Designing a minibinder against ribosomal protein uS17

The target is uS17, a protein of the small ribosomal subunit, here from the Microgenomates group.

Target sequence: MKSLFGKVVSTKGTNTAVVEVERIFRHRLYEKKMRRTKKYHVHDEVGVSVGNSVTFVPTRPFSKTKHWKILEVSK

Starting minibinder: SEEEVELSPAEALLDMAEDMRDLAEEALSYGIDDAKEDAEDLIEKADDLIKAVKKLGGDSKKEIKEIFKIYERADKYYKKVQKKLEKYIAKHDQ

In silico complex, binder last:
Amino acid sequence: MKSLFGKVVSTKGTNTAVVEVERIFRHRLYEKKMRRTKKYHVHDEVGVSVGNSVTFVPTRPFSKTKHWKILEVSK
Amino acid sequence: SEEEVELSPAEALLDMAEDMRDLAEEALSYGIDDAKEDAEDLIEKADDLIKAVKKLGGDSKKEIKEIFKIYERADKYYKKVQKKLEKYIAKHDQ
């Protein structure tokens, strides 16, 4: 079962946190970093705030587009 | 603090390309009309990236420079699809 880790960037939706996951890949032979981000709409039963780091996991769909939930908040 | 997963450079690039492809497929699965062309283009560019990584490997400056050029083209479409997908999800997130 796959878990993802990211930072809460919005809590404007009802019981919904928008979590941004960032991957940075640096190749030792190339100066530019590859930076990829993806935003997930995550069901929040915990009460997270913008700026929190969270772990979230797949869950039964709450809606067509919301099938993740907050597992825990990291410090 | 858990950034120590030691994927090879090729594995990391393939993983990123698969994520791009998955994003596009997600947008298509929702039937987002105004994202359709961008999503189809993103799949094409992600597949180009996968092919380039498998063919070139990225072990030399020349190879990695070519792979990153393909990545940057794909990334432009990724951002377009991502923006439209986020707009769709926000509209339908109840």

The site spans several strands and loops of the target. One end presents Phe25, His27, Tyr30 and Met34, the middle carries Arg36 through Lys39, and the other end includes His41, Lys64 and Thr65. The binder faces it mainly with helices 1 and 3. All structures and binding outcomes here are computed predictions, with no affinity measurements behind them. Each round mutates the best design so far, the incumbent, and is compared with it.

Round 1 pairs Lys65Arg with Phe68Tyr in helix 3, and the variant is predicted to bind on par with the incumbent. Arginine rests on the target's Tyr30 as lysine does. The new tyrosine keeps target Tyr30 and Met34 but loses Phe25, at no evident overall cost. The starting design stays.

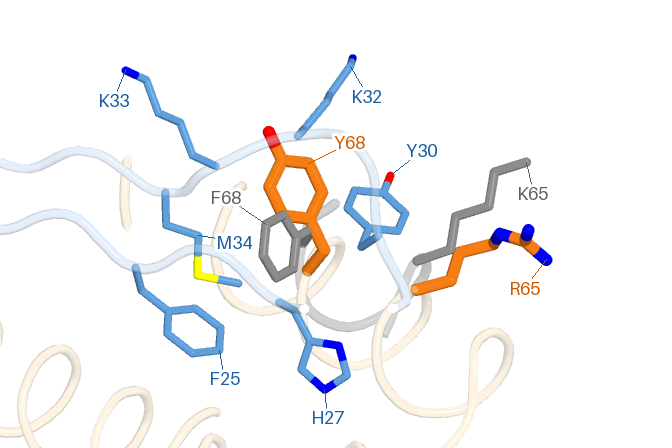
Phe68Tyr and Lys65Arg near target Phe25, Tyr30 and Met34, with old side chains gray, new ones orange and target residues blue. Here and below, any dashes link polar atoms that lie close in one sampled model; the discussion ignores those that don't recur across predictions.

In round 2, the loop mutation Asp59Glu appears to leave predicted binding unchanged. Either acid only grazes the target's Leu29, so the extra methylene has little to act on. It is not kept.

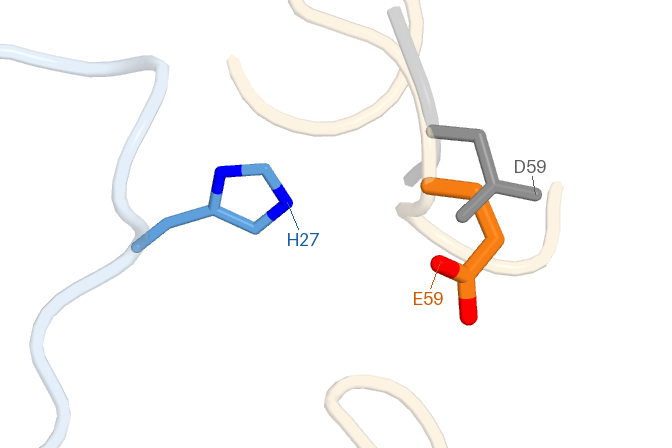
Asp59Glu with target His27.

Round 3 tests Tyr30Asn in the binder's helix 1, and predicted affinity declines. The tyrosine lies against the target's Lys64 and Thr65, and its backbone hydrogen-bonds to Lys64. The variant cannot be placed reliably on the target, so we can only infer that a small amide is a poor substitute for the ring. Tyrosine stays.

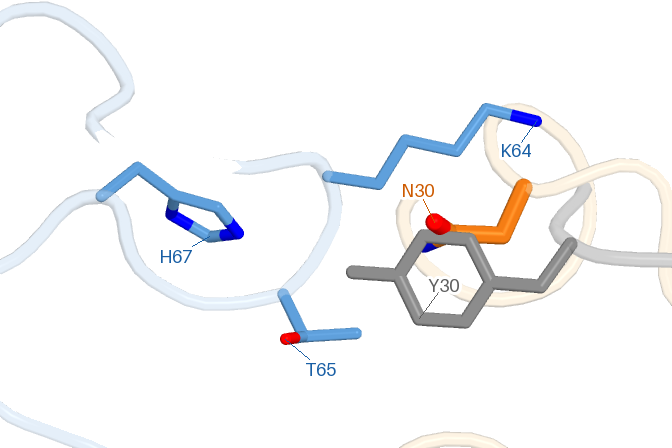
Binder Tyr30Asn with target Lys64, Thr65 and His67.

With Tyr78Phe in round 4, the binder is expected to bind as before. The helix 3 ring still lies on the target's Arg36, while removing the hydroxyl ends a hydrogen bond to the backbone of Thr37. That bond seems dispensable, but the incumbent stands.

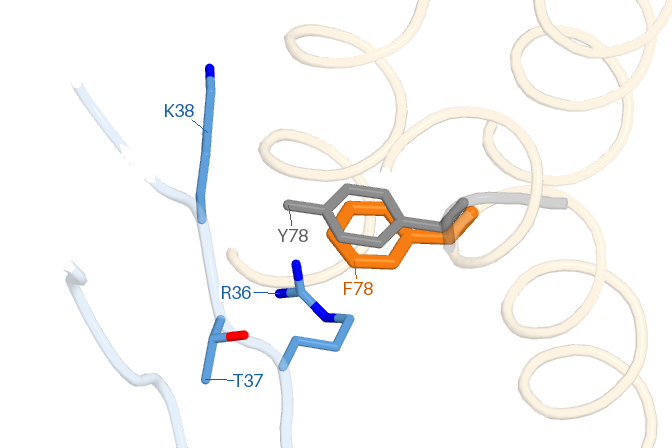
Tyr78Phe with target Arg36, Thr37 and Lys38.

Round 5 brings Gly58Ile, a loop variant that is predicted to bind more strongly than the incumbent. Glycine offers the target's His27 only a backbone hydrogen bond. Isoleucine preserves it and adds a side chain against the histidine, probably gaining by burying more surface. This becomes the incumbent.

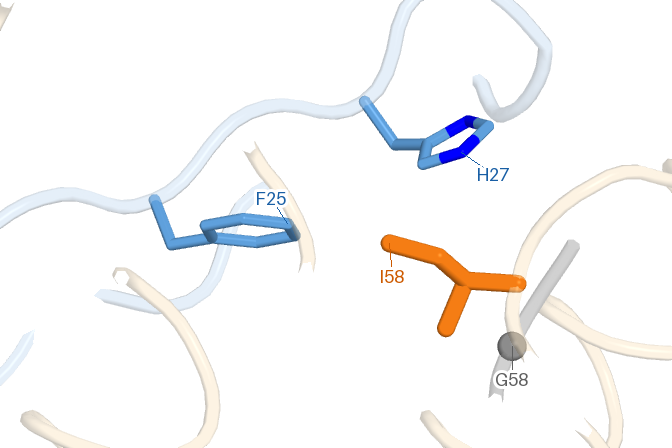
Gly58Ile with target Phe25 and His27.

In round 6, Glu86Trp in helix 3 appears to have no effect on predicted binding. Glutamate touches the target's Lys39, whereas the broad indole covers Val18, Lys39, Tyr40 and His41. However, binder Leu23 and Glu26 both let go of target Lys38, so gains and losses may cancel. The mutation is set aside.

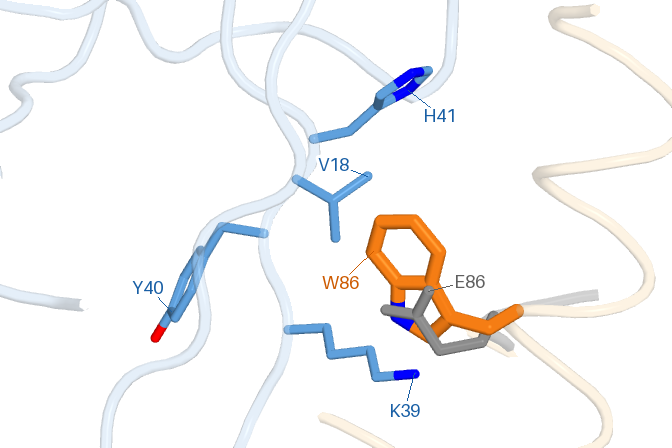
Glu86Trp with target Val18, Lys39, Tyr40 and His41.

Round 7 combines Met16Phe, Leu23Asp and Glu72Arg, and computed affinity holds level. In helix 1, Phe16 keeps the target's Phe25, Met34 and Arg36 while exchanging Arg23 for Arg35, and Asp23 replaces packing on target Lys38 with a salt bridge. In helix 3, reversing the charge at 72 breaks a salt bridge to target Lys32. The individual effects cannot be separated, and none is kept.

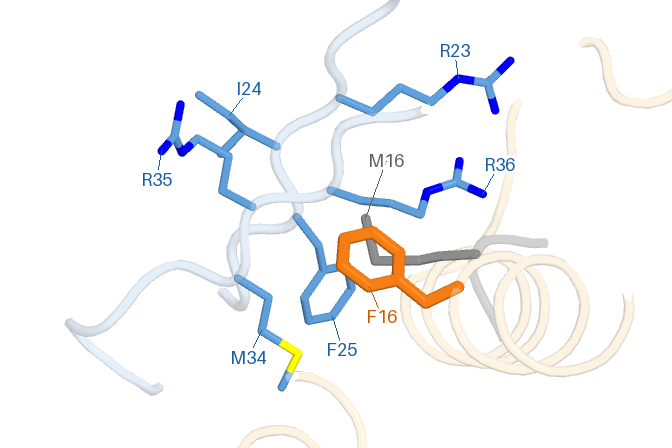
Met16Phe with target Arg23, Phe25, Met34, Arg35 and Arg36.

Carrying Leu23Met and Asp93Asn, the round 8 binder is predicted to bind as readily as before. Methionine takes over leucine's contact with the target's Lys38. Near the binder's C-terminus, asparagine retains hydrogen bonds to target His41 and Thr65, loses one to Ser63 and leans on His41. These conservative swaps leave the incumbent in place.

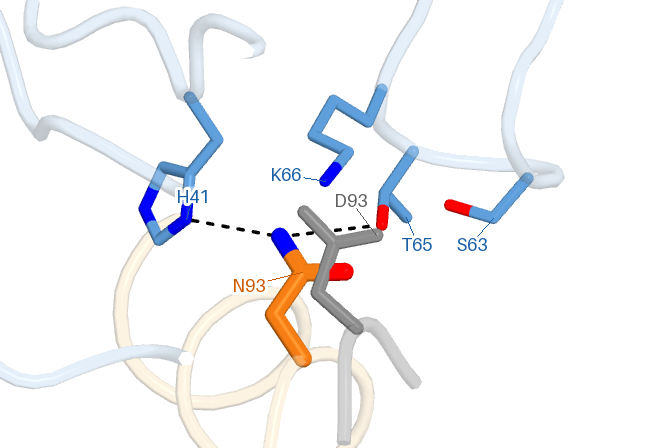
Asp93Asn with target His41, Ser63, Thr65 and Lys66.

Round 9 makes Tyr30Phe in the binder, which is expected to match the incumbent in affinity. The ring still meets the target's Lys64 and Thr65, although the backbone hydrogen bond disappears. Read alongside the asparagine variant, this suggests that the ring matters more than the hydroxyl. The incumbent is unchanged.

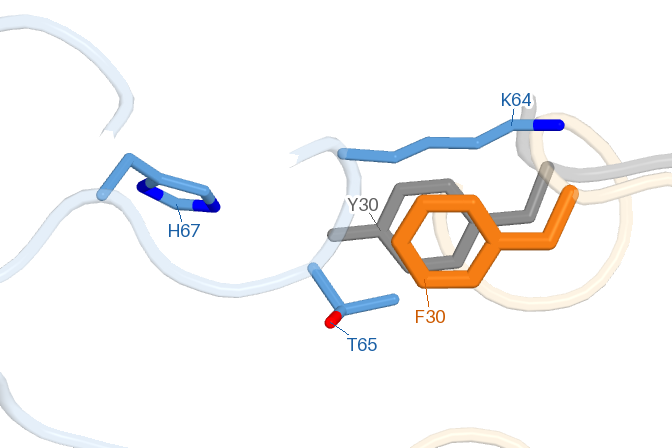
Binder Tyr30Phe with target Lys64, Thr65 and His67.

In round 10, Tyr71Asp in helix 3 appears to improve predicted binding. Tyrosine touches the target's Met34 and hydrogen-bonds to the backbone of Arg35. Aspartate keeps Met34 and forms a salt bridge with Arg36, a plausible source of the gain on this basic surface. Meanwhile binder Phe68 gains target Phe25, and binder Met16 loses Met34 and Arg36. The variant is the new incumbent.

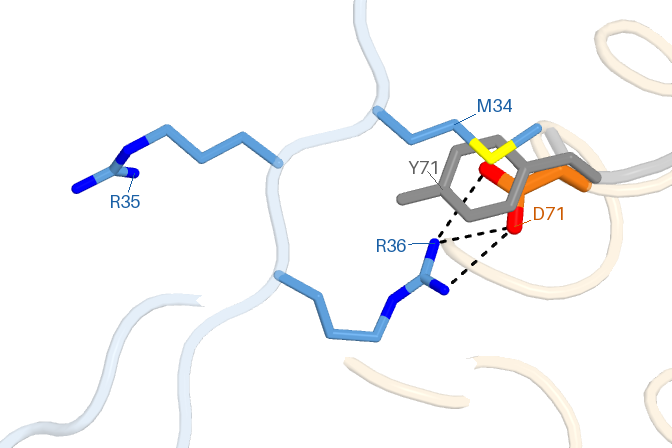
Tyr71Asp with target Met34, Arg35 and Arg36.

Round 11 joins Asp19Asn with Phe68Ile, and computed affinity falls. In helix 1, a salt bridge to the target's Arg23 gives way to a neutral hydrogen bond and packing. Phenylalanine at 68 reaches target Phe25, Tyr30, Lys32, Lys33 and Met34, but isoleucine reaches only Tyr30 and Met34. Either loss could be responsible, and both mutations are dropped.

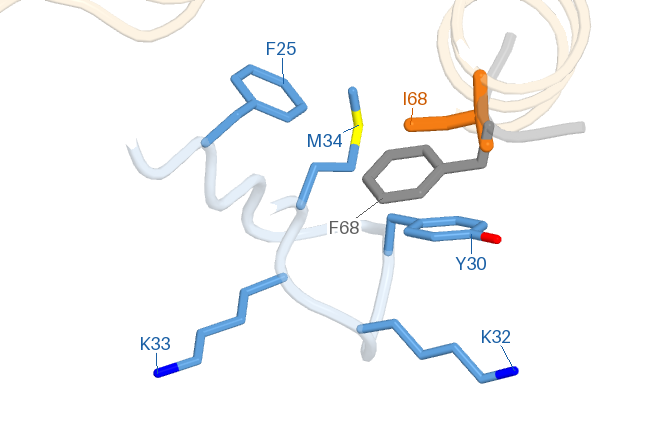
Phe68Ile with target Phe25, Tyr30, Lys32, Lys33 and Met34.

With Pro9Gln, Ile89Gln and Asp93His in round 12, the binder is expected to bind much as it did. Gln9 in helix 1 keeps the target's Phe25 and adds His27, plus hydrogen bonds to Arg28 and the Arg26 backbone. Gln89 keeps isoleucine's partners, target His41 and Thr65, while His93 trades a hydrogen bond to His41 for packing. Binder Asp15 loses its salt bridge to target Arg23. New contacts need not mean a net gain, and the incumbent holds.

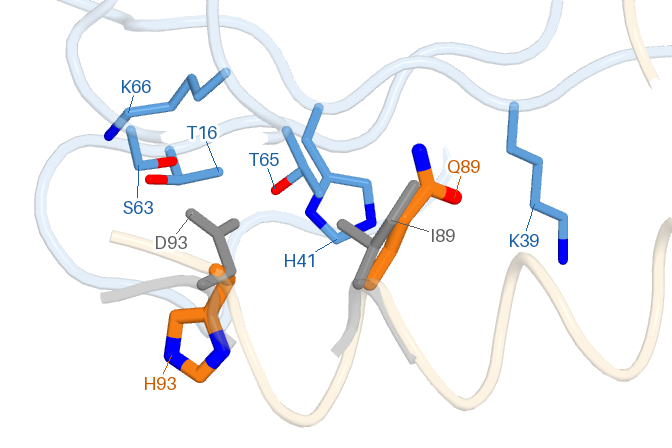
Asp93His and Ile89Gln near target Lys39, His41, Ser63 and Thr65.

Round 13 combines Glu86Trp with Asp93Tyr, and the variant is predicted to bind more tightly than the incumbent. Tryptophan again spreads over the target's Val18, Lys39, Tyr40 and His41, and binder Leu23 and Glu26 again release Lys38. Tyr93 hydrogen-bonds to target His41 through its backbone and, unlike aspartate, lies against Lys64 and Thr65. Tryptophan alone made no difference in an earlier design, so the gain may come from the tyrosine, the pairing or the changed background. Both are carried forward.

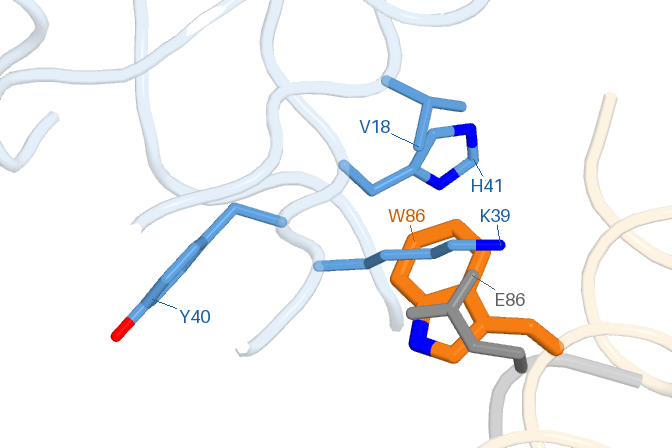
Glu86Trp with target Val18, Lys39, Tyr40 and His41.

In round 14, the binder mutations Tyr30Phe, Lys61Arg and Asp75Asn together appear to strengthen predicted binding. Phe30 keeps the target's Lys64 and Thr65. In helix 3, Lys61 hardly reaches target Leu29, but arginine lies along Leu29 and Tyr30 and forms a salt bridge with Glu31. Asn75 exchanges a salt bridge to target Arg36 for a hydrogen bond and packing. Arginine's reach is an attractive explanation, though untested alone. All three enter the incumbent.

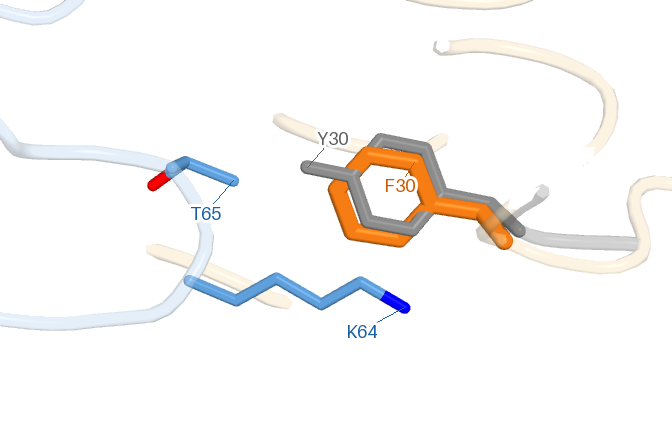
Binder Tyr30Phe with target Lys64 and Thr65.

Round 15 makes Phe68Glu, Asp71Tyr and Tyr78Asn, and predicted affinity drops sharply. The mutations remove the ring amid the target's Phe25, Tyr30 and Met34, the acid paired with Arg36, and the ring lying on that arginine. No dependable bound structure emerges, so new contacts cannot be read or blame divided. The incumbent remains.

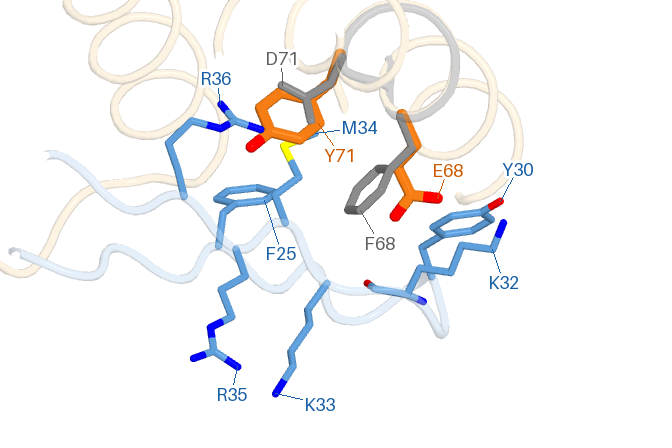
Phe68Glu and Asp71Tyr, laid onto the earlier design's pose, near target Phe25, Tyr30, Met34 and Arg36.

With Phe68Glu alone in round 16, the binder is predicted to bind far less readily. Glutamate keeps the target's Tyr30 and Met34 and forms a salt bridge with Lys32, but loses Phe25 and Lys33. Since tyrosine was tolerated here and the isoleucine variant fared worse, this largely nonpolar patch probably prefers an aromatic ring, and one ion pair does not repay burying a charge. Phenylalanine stays.

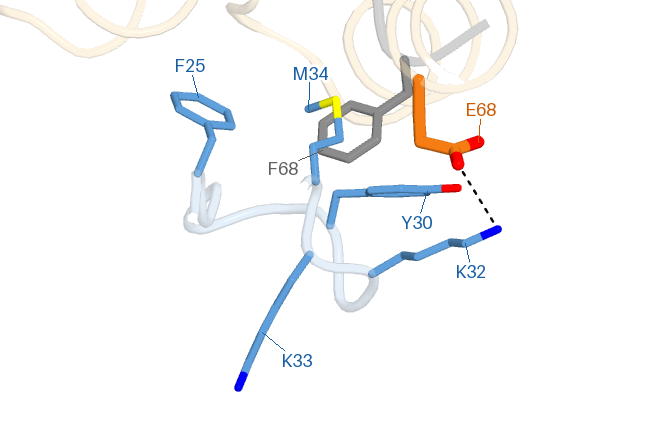
Phe68Glu with target Phe25, Tyr30, Lys32, Lys33 and Met34.

Round 17 pairs Asp71Tyr with Ile89Leu, and the variant is expected to bind much more weakly than the incumbent. Tyrosine regains its bond to the target's Arg35 backbone but gives up the Arg36 salt bridge, and binder Asn75 loses its hydrogen bond to Arg36, although binder Asp19 now pairs with that arginine. Leucine at 89 touches target His41 instead of Thr65. The result fits round 10, but leucine may share the cost. Neither is kept.

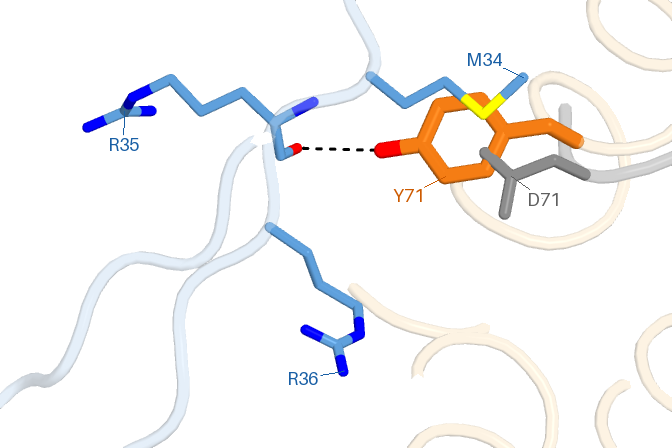
Asp71Tyr with target Met34, Arg35 and Arg36.

In round 18, Leu13Gln in helix 1 appears to impair predicted binding severely. Both side chains touch the target's Phe25 and Met34, so the contacts alone do not explain it. A likely reason is that the amide sheds water without finding polar partners between these hydrophobic residues. Leucine stays.

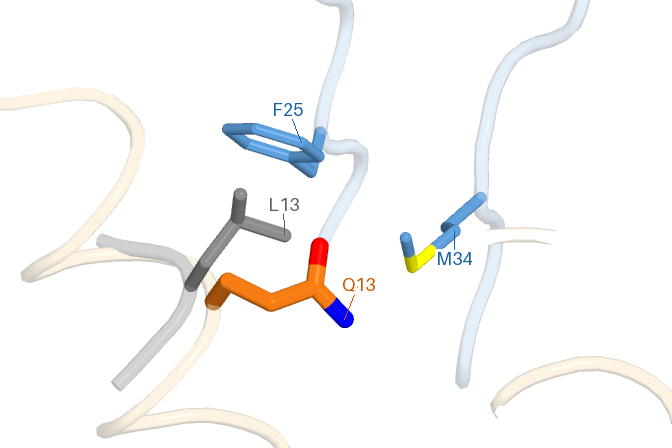
Leu13Gln with target Phe25 and Met34.

The best design is therefore the round 14 variant, predicted to bind far better than the start, with a confidently modelled interface. It carries Tyr30Phe, Gly58Ile, Lys61Arg, Tyr71Asp, Asp75Asn, Glu86Trp and Asp93Tyr.

Final sequence: SEEEVELSPAEALLDMAEDMRDLAEEALSFGIDDAKEDAEDLIEKADDLIKAVKKLGIDSRKEIKEIFKIDERANKYYKKVQKKLWKYIAKHYQ

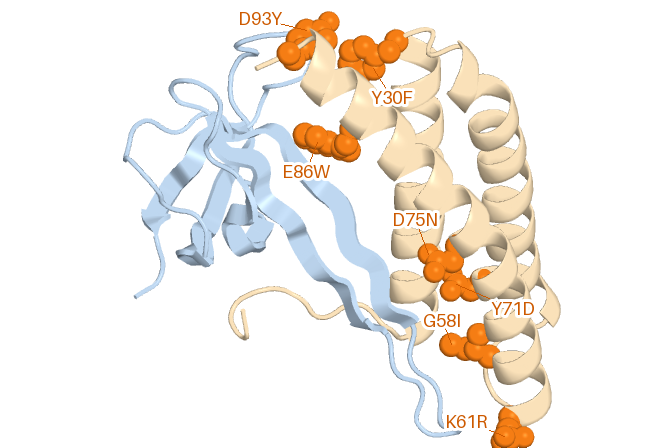
The final complex, with the target pale blue, the binder pale orange and side chains that differ from the start as orange spheres.

What does this target want from a binder? The predictions favor nonpolar cover for its Phe25, Tyr30 and Met34, supplied by leucine at binder position 13 and an aromatic ring at 68. They also favor isoleucine at 58 against target His27, aspartate at 71 facing target Arg36, and a ring at binder position 30 against target Lys64 and Thr65. Trp86 with Tyr93, and Arg61 with Asn75 and Phe30, are favored as sets whose individual shares remain uncertain.

The predictions argue against a charge at binder position 68, an amide at 13 or 30, and probably a return to tyrosine at 71. Basic as the target is, an acid seems to help where it meets Arg36 and to hurt where it displaces a ring from the hydrophobic patch.